The starting design is a nanobody that sits against a mostly helical surface of its target, the quinol monooxygenase YgiN from Flavobacteriaceae. All structures and effects described here are computed, and none rests on a binding measurement.

Target sequence: MALVEVRSNKRSEFLNIMQEVALKTKEDHYCEKFEIYQDVENENIFSFFGSWKNPNGFRMHLKSDQFTMVLIALKLLKKNPEIRYFKNQMTMGIHGLKELRNILQAH

Starting nanobody: QVQLVESGGGLVQAGGSLRLSCAASGIKFKFMQMAWYRQDPGKQRALVARIGVFGRTTYDDSVKGRFTISRDNAKNTVHLQMNSLKPEDTAVYYCNAYSYDDSVDYWGQGTQVTVSS

The predicted pose of the binder on its target:
Amino acid sequence: MALVEVRSNKRSEFLNIMQEVALKTKEDHYCEKFEIYQDVENENIFSFFGSWKNPNGFRMHLKSDQFTMVLIALKLLKKNPEIRYFKNQMTMGIHGLKELRNILQAH
Amino acid sequence: QVQLVESGGGLVQAGGSLRLSCAASGIKFKFMQMAWYRQDPGKQRALVARIGVFGRTTYDDSVKGRFTISRDNAKNTVHLQMNSLKPEDTAVYYCNAYSYDDSVDYWGQGTQVTVSS
């Protein structure tokens, strides 16, 4: 996951690059998700979420032409990006959250 | 350095077709956004069609359905297939390459397209 703030005069250019990147990355057999979100309160803030089937698939992505374009797009940022890598993640659906809430509210 | 050489322009009757080609010199062609612009006398260059690094296309409304931009990274070429040509398509057409890495535009010298009624 990456969180970025783009220079306001470069937002259109950044989006053009990242739309191309998303198109190409979704063709990667090992890519499970590659999603781009824009902050609802600040149009220059974006987050990117990518997941790959295994560590080797992710390492191959890092060597790809689409990742080269990601590195180029990072030159358009106002600040250094916040990048987080997650391995062995546990997930909890809404049912899990409701159950946890029930436990926390117990007398 | 990127150098762009256009070809395929000329005189054609309305309703006809032309295929513009642009040959690029440069090892970075596959990472460039490519485009065709047109210029009318006394006016600024206007976008006709754009093709992104990985093939995403954008067209001016006046040419949608009639013109098709394509690229061949193996041959370092971009093409504009111009169908159903109209006299108002008459202009000088320029090949453009934009390097995101350098934030630099490169331009060809242009090729004349003339469509007679």
């Amino acid at each position: 996951m990456a969180l970025v703030e783009v220079r306001s005069n470069k937002r259109s250019e950044f989006l053009n690059i990242m739309q191309e990147v998303a198109l190409k990355t979704k063709e990667d057999h090992y890519c499970e998700k590659f999603e781009i979100y824009q902050d609802v309160e600040n149009e220059n803030i974006f987050s990117f979420f990518g997941s790959w089937k295994n560590p080797n698939g992710f390492r191959m992505h890092l060597k790809s032409d689409q990742f080269t374009m990601v590195l180029i797009a990072l030159k358009l940022l106002k600040k250094n990006p916040e990048i987080r890598y997650f391995k062995n993640q546990m997930t909890m659906g809404i049912h899990g959250l409701k159950e946890l809430r029930n436990i926390l509210q117990a007398h | 350095q990127v150098q762009l050489v256009e070809s395929g322009g000329g005189l054609v009757q309305a309703g006809g077709s032309l295929r513009l080609s642009c040959a690029a010199s440069g090892i970075k062609f596959k990472f460039m956004q490519m485009a065709w612009y047109r210029q009318d006398p006394g006016k600024q260059r206007a976008l006709v069609a754009r093709i992104g690094v990985f093939g995403r296309t954008t067209y001016d409304d006046s040419v949608k359905g009639r013109f098709t931009i394509s690229r061949d990274n193996a041959k370092n070429t971009v093409h504009l297939q111009m169908n159903s040509l109209k006299p108002e398509d008459t202009a000088v057409y320029y090949c453009n390459a934009y390097s995101y890495d350098d934030s630099v535009d490169y331009w060809g010298q242009g090729t004349q397209v003339t469509v007679s009624s």

Residues are numbered sequentially along each chain, not by an antibody scheme. In the binder's CDR2, F54 lies among target residues E20, V21, K24, D65, Q66 and M69, and the stretch from V53 to R56 makes backbone hydrogen bonds to the target's E20. Binder V53 also touches target M69, while binder R56 hydrogen bonds to target Q19.

In CDR1, K30 forms a salt bridge with target D65, and F31 rests on target D65, T68 and M69. In CDR3, Y98 hydrogen bonds to target E13, Y100 covers target E13, I17 and M69, and D101 touches target I72 while pairing with target K75. Each round makes substitutions in the binder and is compared with the baseline, the best design so far.

Round 1 makes G52R and F54Y, and the predicted effect is strongly negative. In the baseline, G52 only grazes target E20, while F54 is surrounded by target side chains. The variant has no reliable pose, so its contacts are unknown. Both substitutions add bulk, which may crowd CDR2 where it approaches the target. Neither is kept.

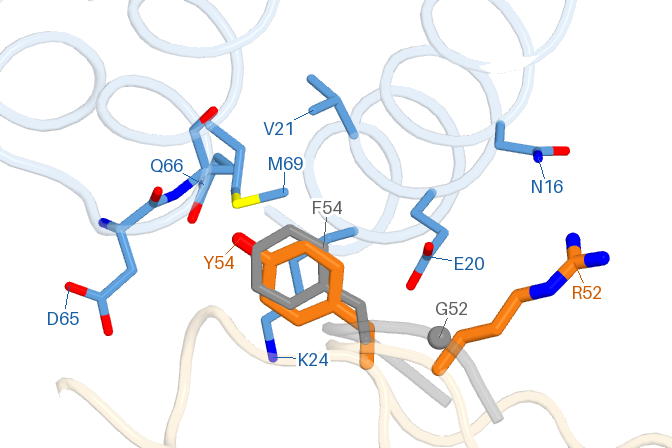
G52R and F54Y near target E20, K24 and M69, with old side chains in gray, new ones in orange and target residues in blue. In every panel, a dashed line is a polar contact in that particular model; the text follows the consensus of the predictions, so the two can differ.

With F31W and G52H in round 2, the modelled interaction gets weaker. Again the binder cannot be placed with confidence. Tryptophan may be too large for the spot that F31 occupies over target T68 and M69, or position 52 may have little room for a side chain, a reading that also fits round 1. The starting design remains the baseline.

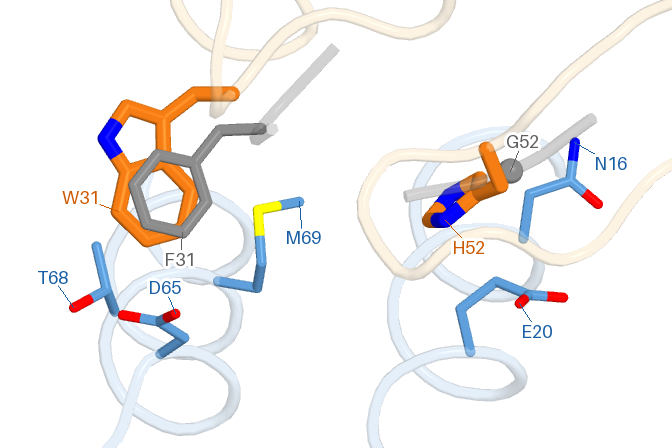
F31W and G52H with target E20, D65, T68 and M69.

Round 3, combining V53R and F54L, is predicted to be very harmful. The original residues both touch target M69, whose flexible, nonpolar side chain suits hydrophobic neighbours. Arginine would bring a charge to that patch, and leucine lacks the broad face of an aromatic ring. These are only possible causes, since no dependable pose emerges. The pair is dropped.

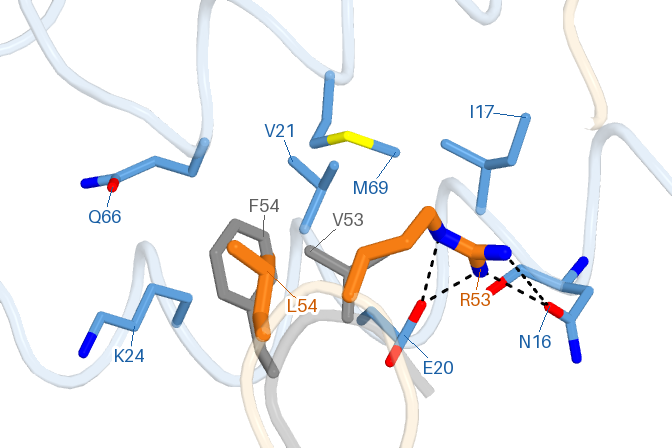
V53R and F54L among target I17, E20, V21 and M69.

Round 4 introduces F31R and G55L, and the predicted effect is neutral. R31 touches target M69 and I72, giving up the phenylalanine's contacts with target D65 and T68, while L55 keeps the backbone bond to target E20. Elsewhere, binder Q33 gains a hydrogen bond to target N16, and binder V53 and R56 gain contact with target I17 and E20, respectively.

Against that, the binder loses the K30 salt bridge, the Y98 hydrogen bond and the contact between D101 and target I72. The gains and losses appear to cancel, and the baseline stays as it is.

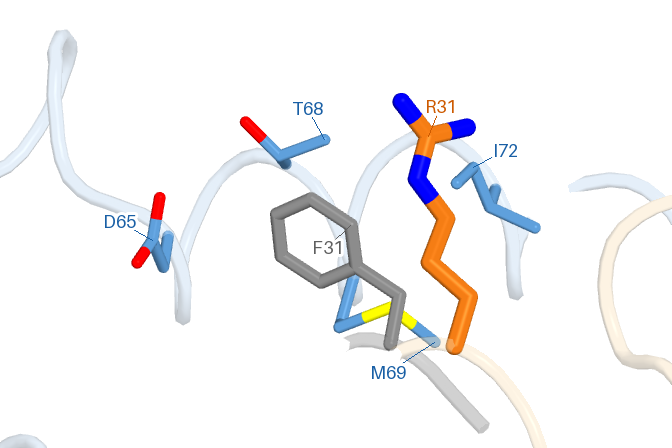
F31R beside target D65, T68, M69 and I72.

In round 5 the substitutions are R56V and Y100F, and the modelled interaction gets stronger. V56 gives up the arginine's contacts with target Q19, but lies against target E20 and preserves the backbone bond to it. F100 covers target E13, I17 and M69 just as tyrosine does, suggesting that the hydroxyl is dispensable on this partly nonpolar patch. Binder Q33 also gains a hydrogen bond to target N16. Either substitution could account for the improvement, and both enter the new baseline.

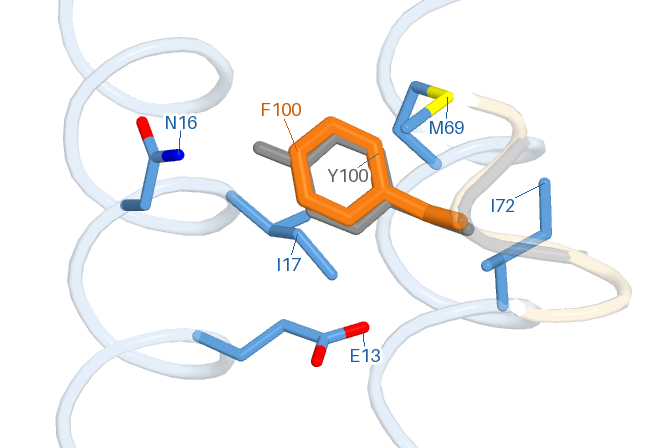
Y100F with target E13, I17 and M69.

K30V and F54I follow in round 6, with a strongly negative predicted effect. There is no trustworthy pose to inspect, but valine cannot reproduce the lysine's salt bridge to target D65. Isoleucine, though hydrophobic, branches close to the backbone and probably fills the space around position 54 differently from a flat ring. The round 5 design stands.

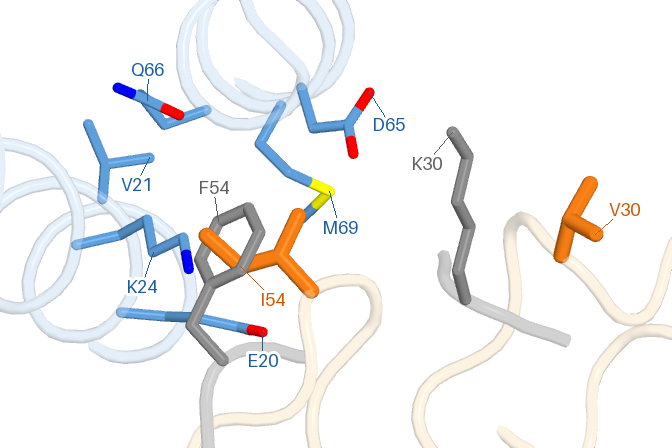
K30V and F54I near target V21, K24, D65 and M69.

Round 7 pairs K30S with F54W, and the modelled interaction gets much weaker. Serine removes the charge facing target D65, while tryptophan keeps position 54 aromatic but enlarges it. The variant's placement is uncertain, so it is only an inference that the larger ring fits poorly between the target's helices. Neither substitution is retained.

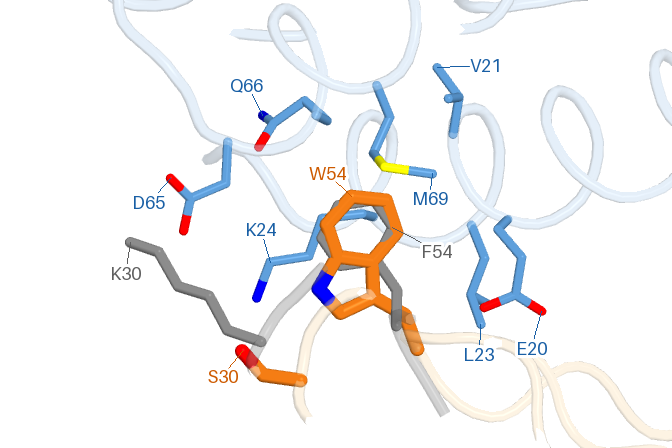
K30S and F54W with target E20, L23, K24 and D65.

In round 8, K30H and F54K are predicted to be very harmful, and no reliable pose results. Histidine is mostly uncharged at neutral pH, making it a poor replacement for lysine opposite target D65. Lysine at position 54 would put a charge where the ring meets the nonpolar V21 and M69 of the target. Either change could be costly, and the baseline is unchanged.

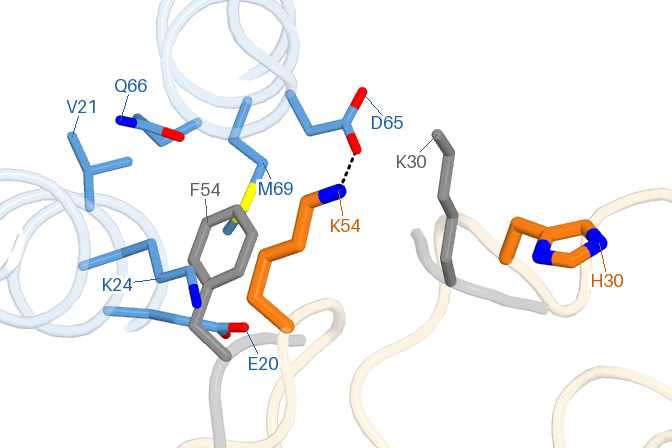
K30H and F54K beside target E20, V21, D65 and M69.

Round 9 tries K30R and Y98L, and the predicted effect is negative. R30 keeps the salt bridge to target D65 but loses the lysine's close packing there. L98 still touches target E13 but has no hydroxyl to donate a hydrogen bond to it. A new contact between binder F31 and target I72 apparently fails to make up for these losses, and the variant is set aside.

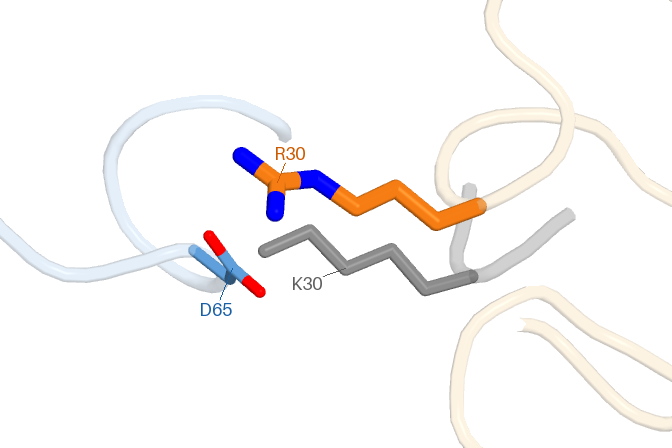
K30R and target D65.

For V53L and Y98D in round 10, the modelled interaction is far weaker. The binder has no convincing placement, leaving only chemical inference. Aspartate would replace a hydrogen bond donor with a negative charge near the target's acidic E13. Leucine reaches farther than valine and could disturb the fit of CDR2 against target M69. Both are discarded.

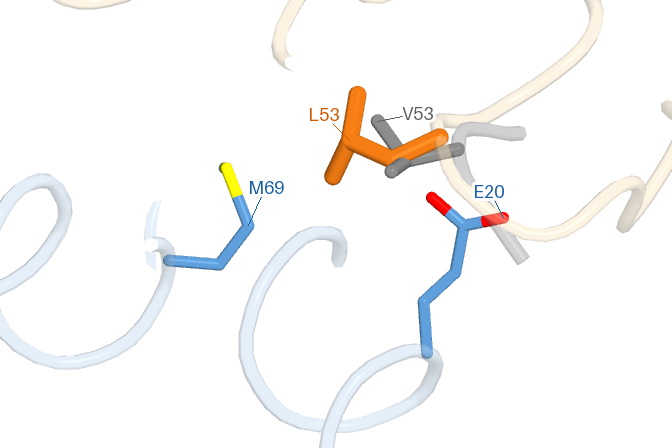
V53L beside target E20 and M69.

Round 11 brings F54S and D101W, which together are predicted to be very harmful. Serine would leave most of the space filled by F54 empty, and tryptophan cannot form the aspartate's salt bridge with target K75. Without a credible pose, neither explanation can be checked. The baseline still carries only R56V and Y100F.

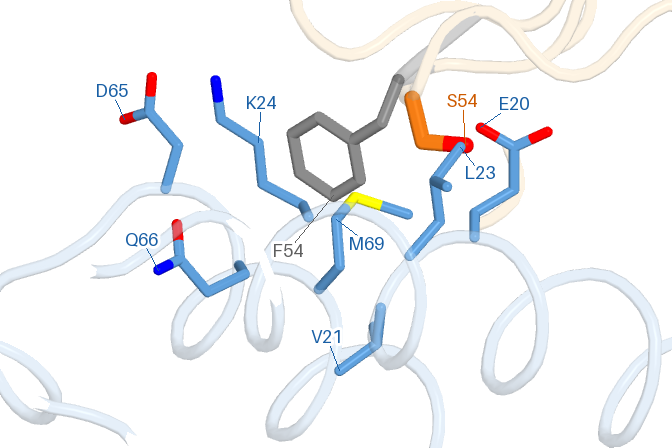
F54S, laid onto the earlier design's pose, among target E20, V21, K24, Q66 and M69.

F54I and Y98F make up round 12, and their predicted effect is strongly negative. Phenylalanine at position 98 lacks the hydroxyl that bonds to target E13, and isoleucine removes the ring at position 54. As in round 6, the pose is unresolved. The same result with different partners casts suspicion on F54I, although it is not tested alone. The pair is not kept.

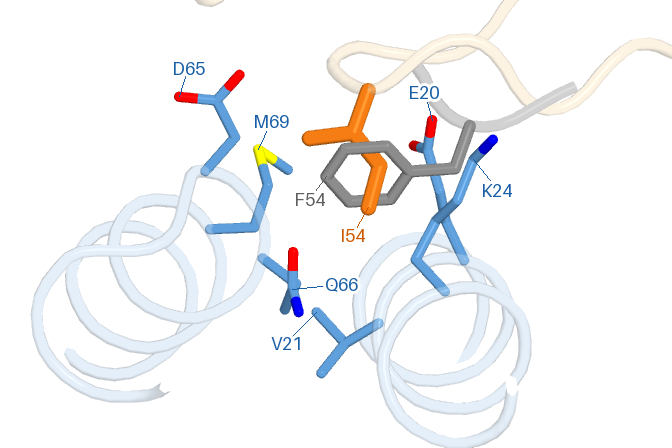
F54I with target E20, V21, K24, Q66 and M69.

Round 13 makes Q33R and Y98T, and the modelled interaction weakens. R33 only brushes target N16, where glutamine makes a hydrogen bond. T98 has no lasting contact with the target, presumably because it is too short to reach the target's E13. Binder D101 also loses its contact with target I72. With losses at both substituted sites, the cost cannot be assigned to either, and the baseline holds.

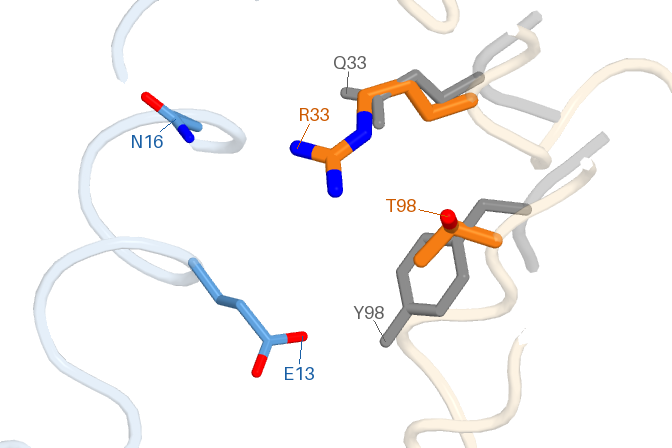
Q33R and Y98T near target E13 and N16.

In round 14, K30R and D101E are predicted to be harmless, though of no clear benefit. R30 again keeps the salt bridge to target D65. E101 still touches target I72 but no longer pairs with target K75, which suggests that this salt bridge is not essential. Because K30R is tolerated here, Y98L becomes the likelier cause of the decline in round 9. The baseline is not replaced.

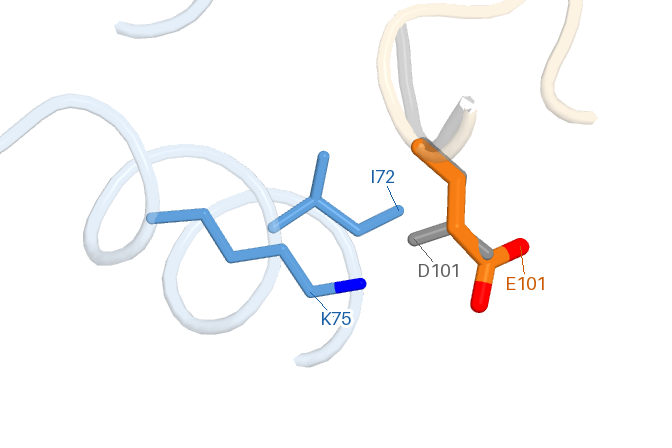
D101E beside target I72 and K75.

Round 15 combines V56I and D102R, and the predicted effect is positive. I56 keeps the valine's packing and backbone bond at target E20 and extends to target Q19 and L23. Its extra carbon plausibly helps by reaching the nonpolar leucine. Binder F100 also gains contact with target N16.

Position 102 has no persistent target contact as either aspartate or arginine, so the contacts do not reveal what the charge reversal contributes. Both substitutions are carried forward.

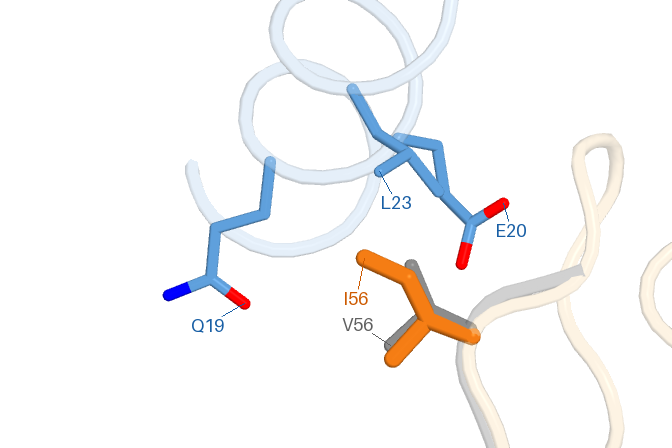
V56I with target Q19, E20 and L23.

F100H and S103Q, in round 16, are predicted to be helpful. H100 still lies on target E13, I17 and M69 and adds a hydrogen bond to that glutamate. Where S103 only skims target K10 and E13, the longer Q103 hydrogen bonds to both. Target N16 loses its contact with binder position 100 and its hydrogen bond with binder Q33.

The trade probably pays because histidine offers a flat ring together with a donor, while the glutamine amide can accept a bond from lysine and donate one to glutamate. The pair joins the baseline.

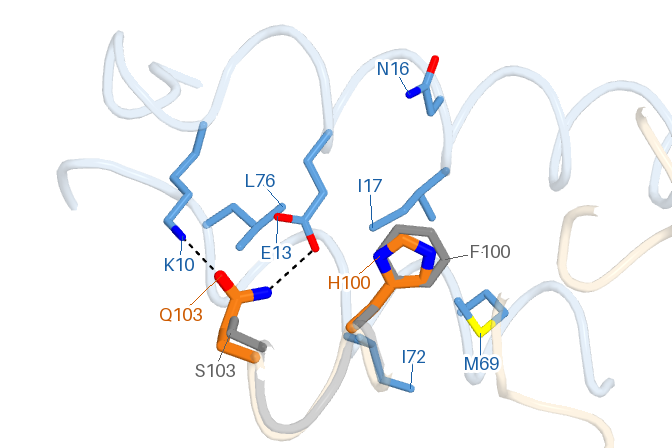
F100H and S103Q near target K10, E13, I17 and M69.

Round 17 applies F54Y and D101S, and the modelled interaction becomes much weaker. Y54 keeps its backbone bond to target E20 and gains a hydrogen bond to the backbone of target Q66, but loses contact with target V21, D65 and M69. S101 touches target I72 without the salt bridge to target K75. In addition, binder H100 leaves target M69, and binder Q103 loses its bond to target E13.

Since round 14 tolerates losing the same salt bridge, the tyrosine is the likelier cause. Its hydroxyl may shift the ring away from nonpolar surface, in which case the new hydrogen bond costs more than it returns. Neither substitution is kept.

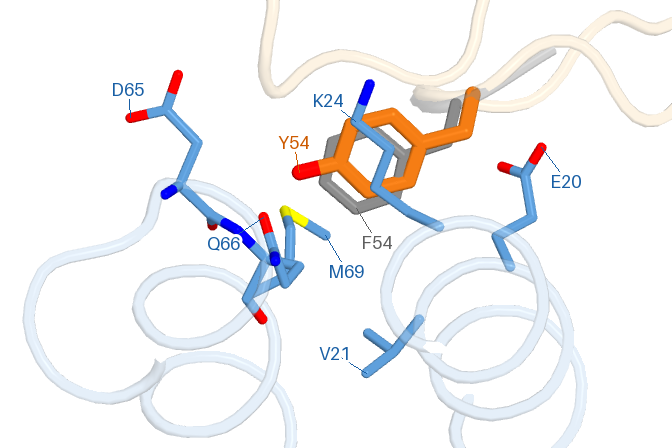
F54Y among target E20, V21, K24, D65, Q66 and M69.

The best design overall is the one from round 16. It differs from the start by R56I, Y100H, D102R and S103Q, has a confidently modelled interface, and is predicted to interact far more strongly.

Final nanobody: QVQLVESGGGLVQAGGSLRLSCAASGIKFKFMQMAWYRQDPGKQRALVARIGVFGITTYDDSVKGRFTISRDNAKNTVHLQMNSLKPEDTAVYYCNAYSHDRQVDYWGQGTQVTVSS

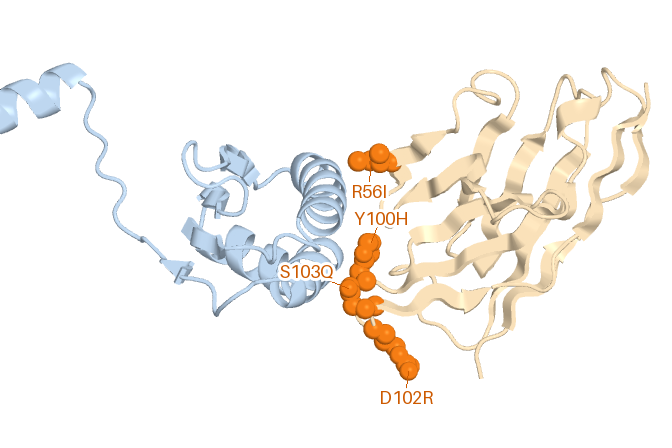
The whole final complex, with the target in pale blue, the binder in pale orange and the side chains that differ from the start as orange spheres.

Against this target, the predictions favor a binder whose CDR2 backbone bonds to target E20 and whose F54 lies against target V21 and M69. Every variant that replaces this phenylalanine fares far worse, whether the new side chain is smaller, larger, polar or charged, although each carries a second substitution. Nearby, the predictions support keeping the binder's G52 and V53 and placing a branched hydrophobic residue at position 56, where isoleucine reaches target L23.

Around the target's K10 and E13, they favor hydrogen bonding side chains with enough reach: the binder's Y98, H100 and Q103, with the ring at position 100 also covering target I17 and M69. A positive residue at binder position 30 suits target D65, while binder positions 31, 55 and 101 appear to allow some variation. The changes to avoid, as modelled, are replacing F54, adding bulk at positions 52 or 53, and exchanging Y98 for a residue that cannot hydrogen bond to the target's E13.